The binder studied here, a nanobody, starts out lying along a helix of a Staphylococcus sigma factor. That surface pairs the hydrophobic target residues F23, L27 and L31 with charged neighbours such as D20, D26, E29 and K30.

Target sequence: MLQRTNHQEPTPVSKSTWQDIHFLIDLLEKLQPHILKCLNHFSIHPDDKEDLQQEIFFKLFKALRQFDFSKEIPLAHYVNRTIKNAKNDYIRKKLADLRRQRLLENEMLISVQMLRQARQTDEIILKKKH

Starting nanobody: QVQLVESGGGLVQAGGSLRLSCAASESISSFLGIGWFRQAPGPEREFVATIRWRGGRTYYRNSVKGRFTISRDNAKNTVYLQMNNMKPEDTAVYYCAALTLDLDDGTLRYNYWGQGTQVTVSS

Here is the predicted structure of the unmutated complex.
């Protein structure tokens, strides 16, 4: 929760104020332990963890550069929602990948069975000519 | 615990100068920035100046631009406010505050405040 006294904070990042990009990077870097904590709570493959962390970093960077930090913003809620959405997208992609792998395994199994049946048929034909 | 201690306040004639110091009990790299606020007689505390940790970018209240300069000494964990060409309306209790990120919920706030130092500008 942003706490404000009766004052105006410095002008926040706007579309023309690229100059305070360092604040956004500092904020996002300080958010990394929170993000990693959220990723540990969910069953995410260790090999994918860094990629997902980086994806969340870029999503937050794009979103936060448009915010006026001189006003109250539900930053915590927005950050946690972005993390949750990225985790859900990861889960959907993993389920789709697993479904595809299962289809390929079934196709391979069927192909092996078809080759075995063709070989057995060829052996029967050869015996009959004999 | 994080502690911020202001010093350097006092009495100064109009047109004079003072330098305030804000010493932090831990590295200022742990904060997103350190700012100065002031409270004149009355209910409201107002922003004066801030310095961001990364990049060192500074921001000032319009009424103090060109007169006040915020700076830092990372080795001493200290932030300074150089106040020049002071006016009676600058009379206030000055506070330093640290902008932090709560790692548990991602909340930005000025979570740590010093006890304040009195600055009085006589005409």
């Amino acid at each position: 929760m942003l706490q404000r006294t009766n004052h105006q904070e410095p002008t926040p990042v706007s579309k023309s104020t690229w100059q305070d990009i360092h604040f956004l990077i500092d904020l996002l870097e300080k958010l990394q332990p929170h993000i990693l904590k959220c990723l540990n709570h969910f069953s995410i493959h260790p090999d994918d963890k860094e990629d997902l962390q980086q994806e969340i970093f870029f999503k937050l960077f794009k979103a936060l550069r448009q915010f006026d930090f001189s006003k109250e913003i539900p930053l915590a809620h927005y950050v946690n929602r972005t993390i949750k959405n990225a985790k859900n997208d990861y889960i959907r992609k993993k389920l789709a990948d697993l479904r595809r792998q299962r289809l390929l395994e079934n196709e391979m199994l069927i192909s092996v069975q078809m080759l075995r049946q063709a070989r057995q048929t060829d052996e029967i034909i050869l015996k009959k000519k004999h | 615990q994080v502690q911020l201690v202001e010093s350097g306040g006092g009495l100064v004639q109009a047109g004079g100068s003072l330098r305030l110091s804000c010493a932090a009990s831990e590295s200022i790299s742990s904060f997103l920035g350190i700012g100065w606020f002031r409270q004149a007689p009355g209910p409201e505390r107002e922003f004066v100046a801030t310095i961001r940790w990364r990049g060192g970018r500074t921001y000032y209240r319009n009424s103090v631009k060109g007169r006040f300069t915020i700076s830092r000494d990372n080795a001493k964990n200290t932030v300074y406010l150089q106040m020049n060409n002071m006016k009676p309306e600058d009379t206030a209790v000055y506070y330093c505050a640290a902008l932090t990120l709560d790692l548990d919920d991602g909340t930005l706030r000025y979570n740590y405040w010093g006890q304040g130092t009195q600055v009085t500008v006589s005409s």

Residues are numbered sequentially along each chain, not by an antibody scheme. Every structure and outcome comes from computer prediction, and none is measured. Each design makes one or two swaps in the nanobody and is compared with the parent sequence, the best design up to that point.

Q: Binder I34, in CDR1, has no steady contact with the target. Should I prioritize I34M?

A: No, predicted binding falls. The design has no reliable pose, and the contacts do not explain why.

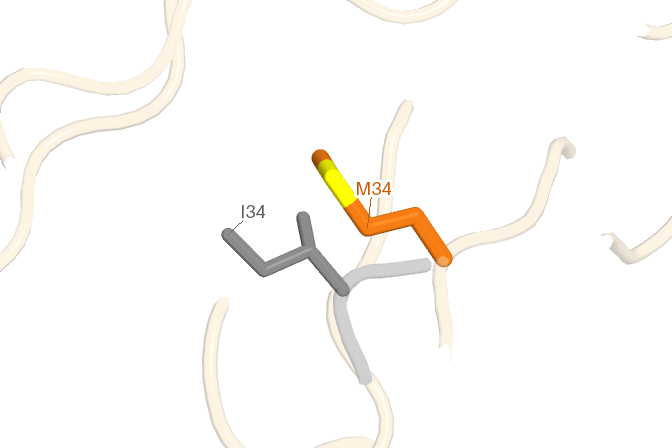
I34M, with no target residue close enough to draw; close-ups show old side chains in gray, new ones in orange and target residues in blue. Dashes in these pictures mark polar contacts in a single prediction; the description keeps to bonds found in a majority of the models.

Q: Binder R54, in CDR2, lies against target H22, I25 and D26 and forms a salt bridge with E29. Binder L101, in CDR3, rests on target L27, K30 and L31. Does R54I with L101V undermine the parent sequence?

A: Yes, predicted binding drops sharply, and no dependable pose emerges. Isoleucine cannot form the salt bridge and valine has less reach than leucine, so either swap could be responsible.

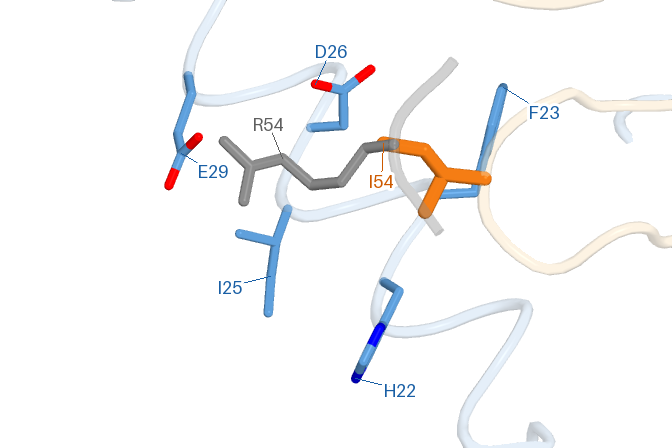
R54I beside target H22, F23, I25, D26 and E29.

Q: Besides R54 and its bridge to target E29, CDR2 carries R57, which leans on target Q19. Is binding lower or higher after R54G with R57S?

A: Lower, by prediction, with the binder's placement uncertain. Losing two positive charges near an acidic surface may be the cause, though the swaps cannot be judged separately.

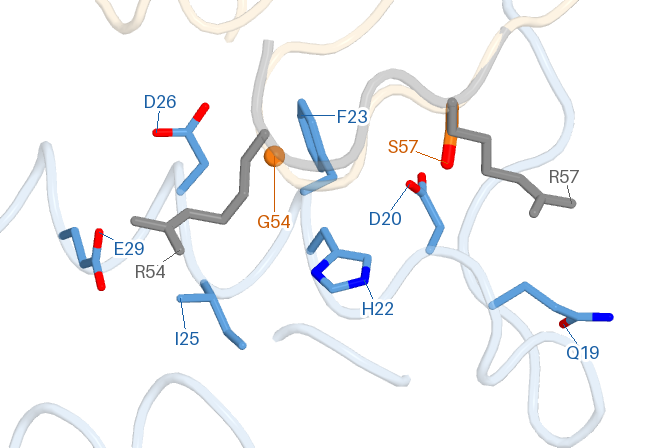
R54G and R57S, overlaid on the parent pose, near target Q19, D20, D26 and E29.

Q: Binder Y59, in CDR2, touches target D20 and hydrogen bonds to it. Is Y59V bad news for binding?

A: Yes, predicted binding suffers, and the pose is unresolved. Valine is short and has no hydroxyl, so it probably loses the link to D20.

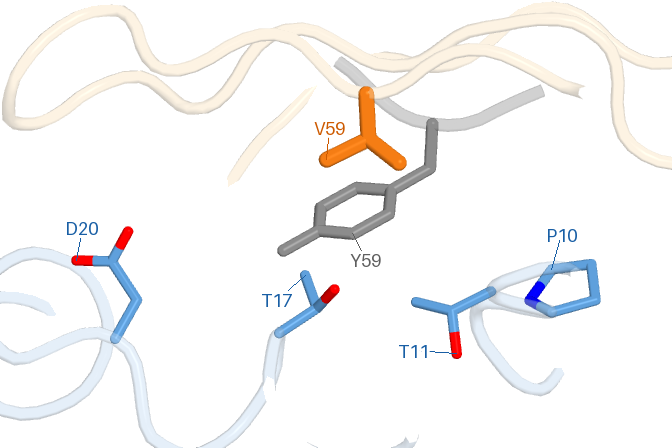
Y59V with target P10, T11, T17 and D20.

Q: Binder L32, in CDR1, nestles among target F23, D26, L27 and K30. What does L32R do to the interaction?

A: It is predicted to loosen it greatly, leaving no trustworthy pose. Arginine likely pushes a charge into a largely hydrophobic spot beside the positive K30.

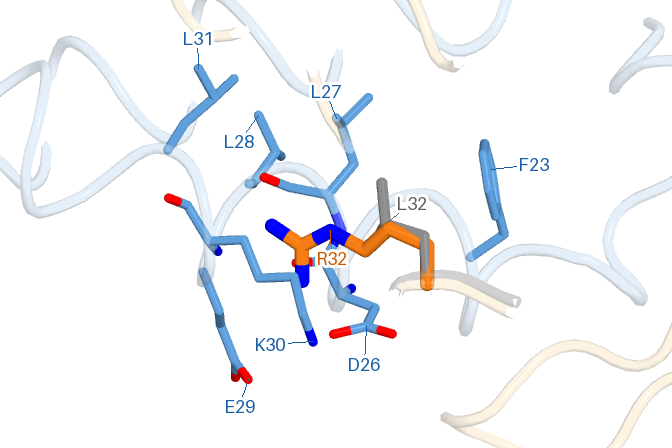
L32R, overlaid on the parent pose, among target F23, D26, L27 and K30.

Q: Binder R54 pairs with target E29, and the backbone of binder L103, in CDR3, hydrogen bonds to target H34. Should I prioritize R54Q with L103F?

A: No, expected binding falls, and the pose is again uncertain. Every replacement of R54 so far removes its charge and fares worse, which suggests the salt bridge matters, but each comes with a second swap.

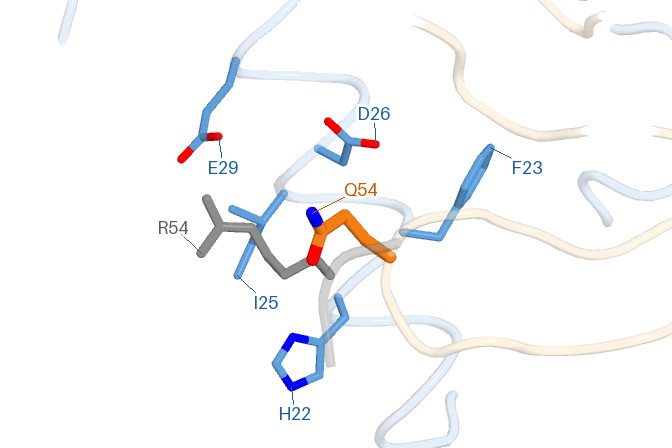
R54Q beside target H22, F23, I25, D26 and E29.

Q: Binder L32 sits against target F23, D26, L27 and K30, while binder D105, in CDR3, only grazes target H34, A76 and N80. Does L32I with D105W undermine the parent sequence?

A: Yes, modelled binding weakens, with no convincing pose. Isoleucine's branching near the backbone or tryptophan's bulk could be at fault.

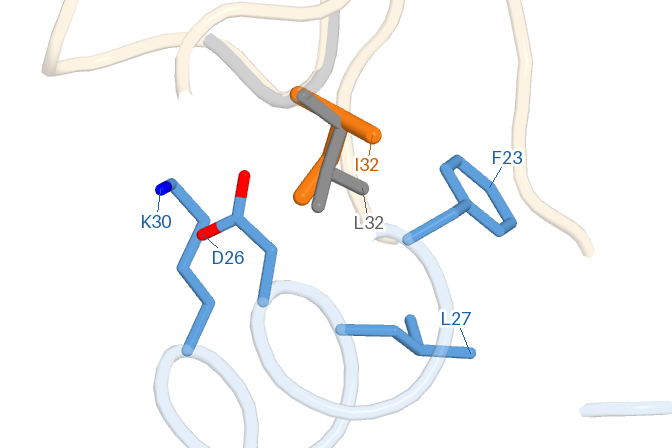
L32I, overlaid on the parent pose, with target F23, D26, L27 and K30.

Q: Binder W53, in CDR2, brushes target D26 and K30, and binder G106, in CDR3, brushes target L31, L75 and A76. Is binding lower or higher after W53I with G106L?

A: Higher, by prediction, and this design becomes the parent sequence. I53 makes no steady contact, but L106 settles against target H34, A76 and V79 and forms a backbone-to-backbone hydrogen bond with L75.

The pose shifts. Binder T107 meets target P74, binder L108 bonds backbone to backbone with target I73, and binder R109 meets target E72. Three binder-to-target links go: R54 to I25, L103 to H34 and the D104 salt bridge to K37. Leucine plausibly fills a space that glycine leaves empty, although W53I may share the credit.

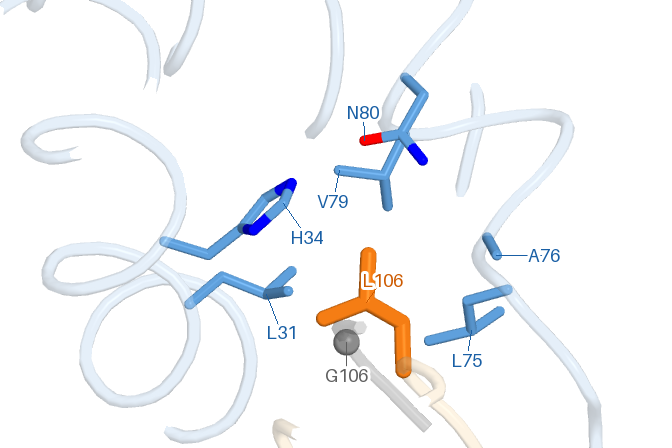
G106L among target L31, H34, L75, A76, V79 and N80.

Q: Binder S30, in CDR1, just reaches target K30, and binder L101 rests on target L27, K30 and L31. Is S30E with L101Y bad news for binding?

A: Yes, predicted binding suffers badly. E30 finds no steady partner, Y101 touches the same three residues as leucine, and binder T50 gains contact with target S70. The ring may fit poorly, but the contacts do not explain so large a fall, and S30E could contribute.

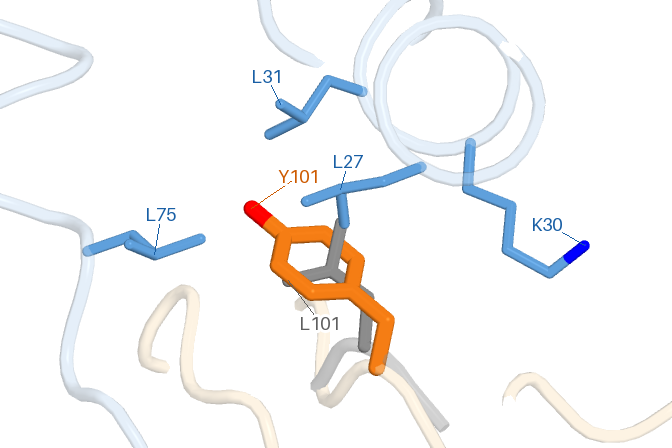
L101Y with target L27, K30, L31 and L75.

Q: Binder S30 has only that faint contact with target K30. What does S30R do to the interaction?

A: Nothing notable; the predicted interaction holds, and the swap is not kept. Arginine also merely skims K30, suggesting a position at the rim.

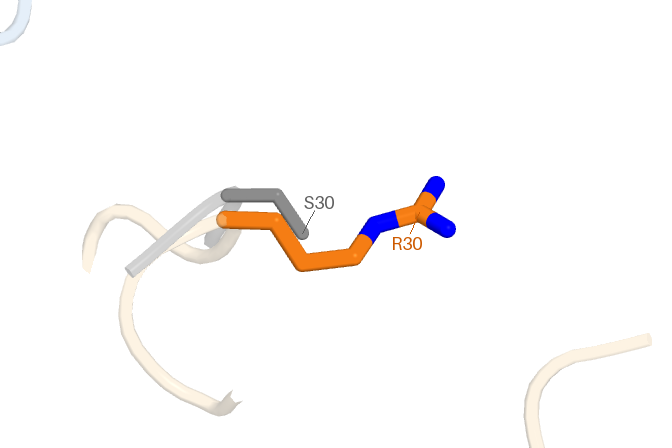
S30R, with no target residue close enough to draw.

Q: Binder L106 lies against target H34, A76 and V79, its backbone bonded to L75. Should I prioritize L106F?

A: No, predicted binding falls steeply, and no reliable pose remains. A space that accepts leucine may be too tight for a rigid ring.

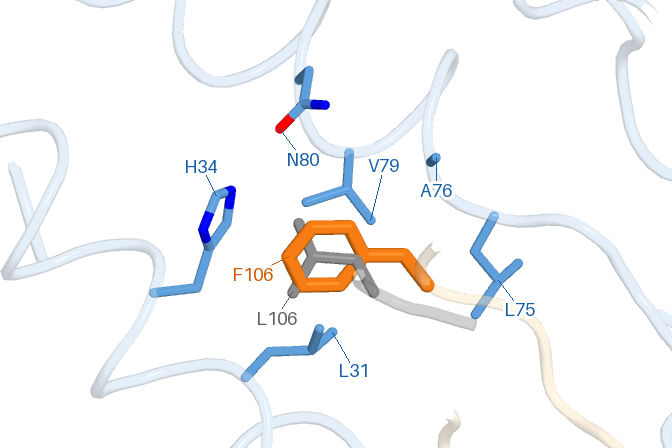
L106F among target L31, H34, L75, A76, V79 and N80.

Q: Binder G55, in CDR2, lightly touches target H22. Does G55A undermine the parent sequence?

A: Yes, computed binding is weaker. Alanine grazes target H22 and F23, and binder S30 gains a backbone hydrogen bond to target K30. These contacts do not explain the loss; the loop may need a bend that glycine makes more easily.

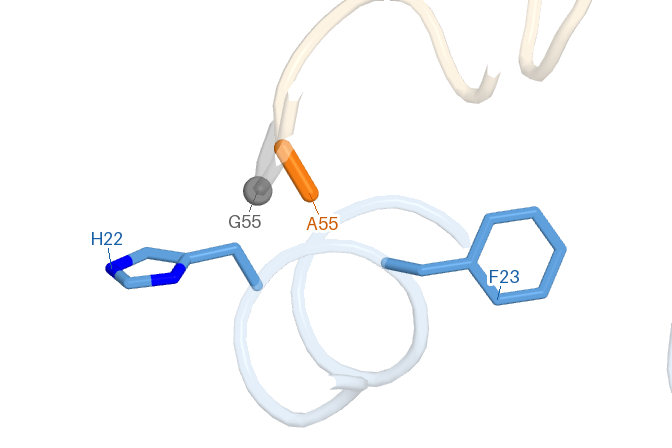
G55A near target H22 and F23.

Q: In the parent sequence, binder S29, in CDR1, only skims target K30. Is binding lower or higher after S29R?

A: Neither; the prediction is essentially the same, and the parent sequence stays. Arginine touches K30 just as lightly and probably faces solvent.

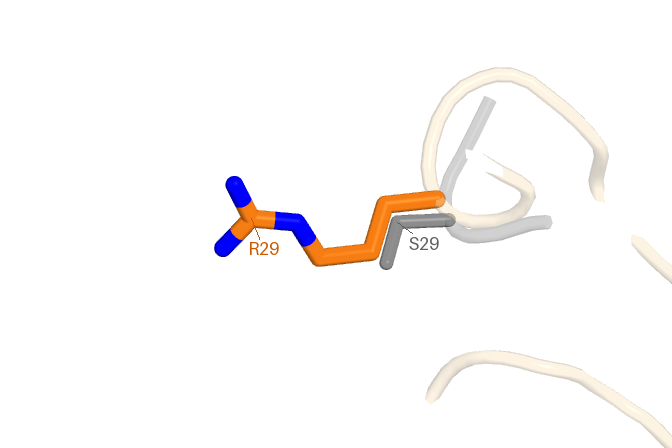
S29R, with no target residue close enough to draw.

Q: Binder R52, in CDR2, rests on target F23 and hydrogen bonds to the backbone of target F69. Is R52P bad news for binding?

A: No, good news: predicted binding rises greatly, and this design becomes the parent sequence. Proline gives up the hydrogen bond but stays against F23. The pose shifts, bringing binder framework residue F47 onto target F69 and S70, and binder T50 onto F69, while binder L108 leaves F69. The compact proline may make room for the target's loop, and may also stiffen CDR2.

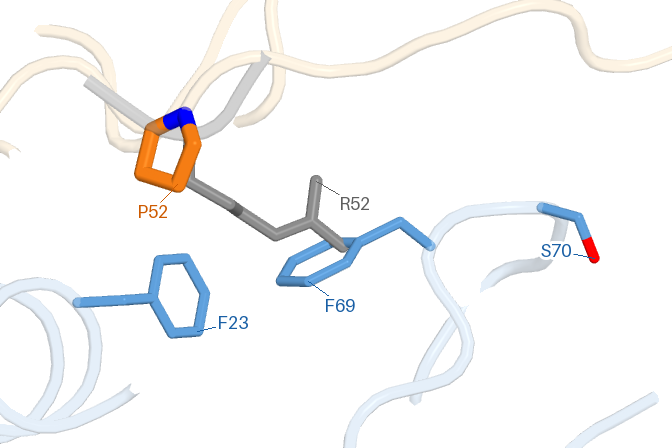
R52P with target F23, F69 and S70.

Q: Binder L32 still sits among target F23, D26, L27 and K30. What does L32M do to the interaction?

A: Nothing notable; modelled binding holds, and leucine stays. Methionine keeps all four contacts, likely because it is similarly hydrophobic and flexible enough to fit.

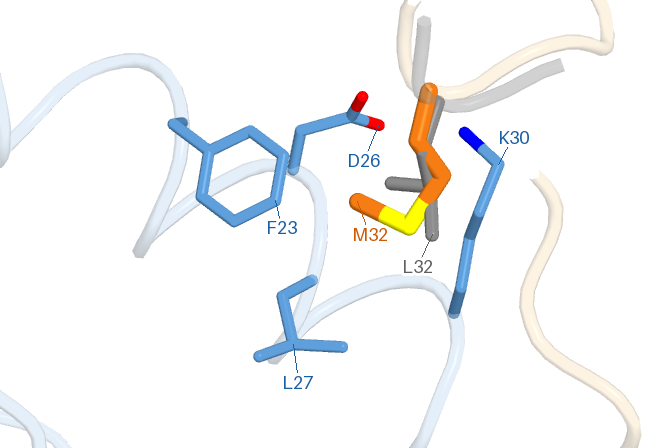
L32M among target F23, D26, L27 and K30.

Q: Binder T107, in CDR3, lies on target P74. Should I prioritize T107W?

A: No, predicted binding falls. Tryptophan spreads over target E72, I73 and P74. Binder T50 and Y59 gain target S70, and binder L103 gains target P33. However, three binder-to-target contacts disappear: F47 with F69, R57 with Q19 and L108 with F23. The large ring may nudge the binder off more useful packing.

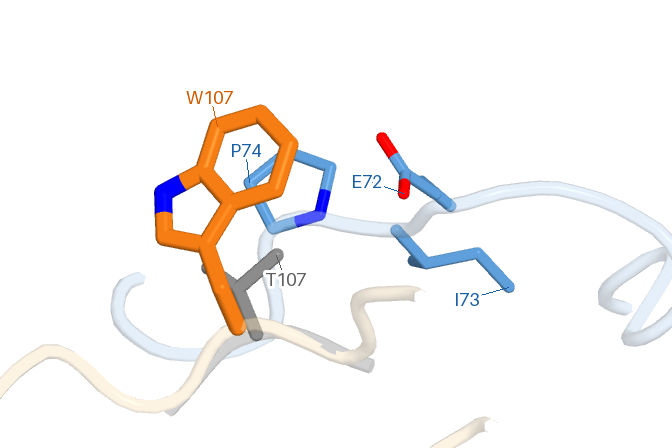
T107W against target E72, I73 and P74.

The best design overall carries W53I, G106L and R52P. It is predicted to bind far better than the starting nanobody, with a confidently modelled interface.

Final nanobody: QVQLVESGGGLVQAGGSLRLSCAASESISSFLGIGWFRQAPGPEREFVATIPIRGGRTYYRNSVKGRFTISRDNAKNTVYLQMNNMKPEDTAVYYCAALTLDLDDLTLRYNYWGQGTQVTVSS

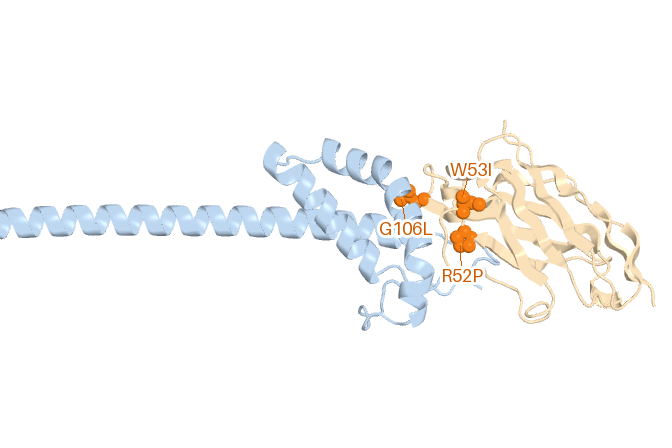
The final complex, with the target pale blue, the binder pale orange and side chains that differ from the start as orange spheres.

The predictions favor a binder that covers the target's helix and nearby loop with modestly sized hydrophobic side chains. Binder L32, P52, L99, L101 and L108 cover the patch around target F23, L27 and L31, and methionine serves about as well at binder position 32. Binder L106 fits against target H34, A76 and V79, while the CDR3 backbone bonds to target I73 and L75. With proline at binder position 52, target F69 is surrounded by binder F47, T50, Y59 and L99.

Around this core, the predictions favor keeping partners for the target's acidic residues: binder R54 for D26 and E29, binder R57 and Y59 for D20, and binder R109 for E72. Arginine at binder position 29 or 30 adds nothing evident.

The single swaps to avoid in the binder, by prediction, are a positive charge at 32, bulky rings at 106 or 107, valine at 59, alanine at 55 and methionine at 34. Replacing L101 or R54 also looks risky, though that evidence comes only from paired swaps.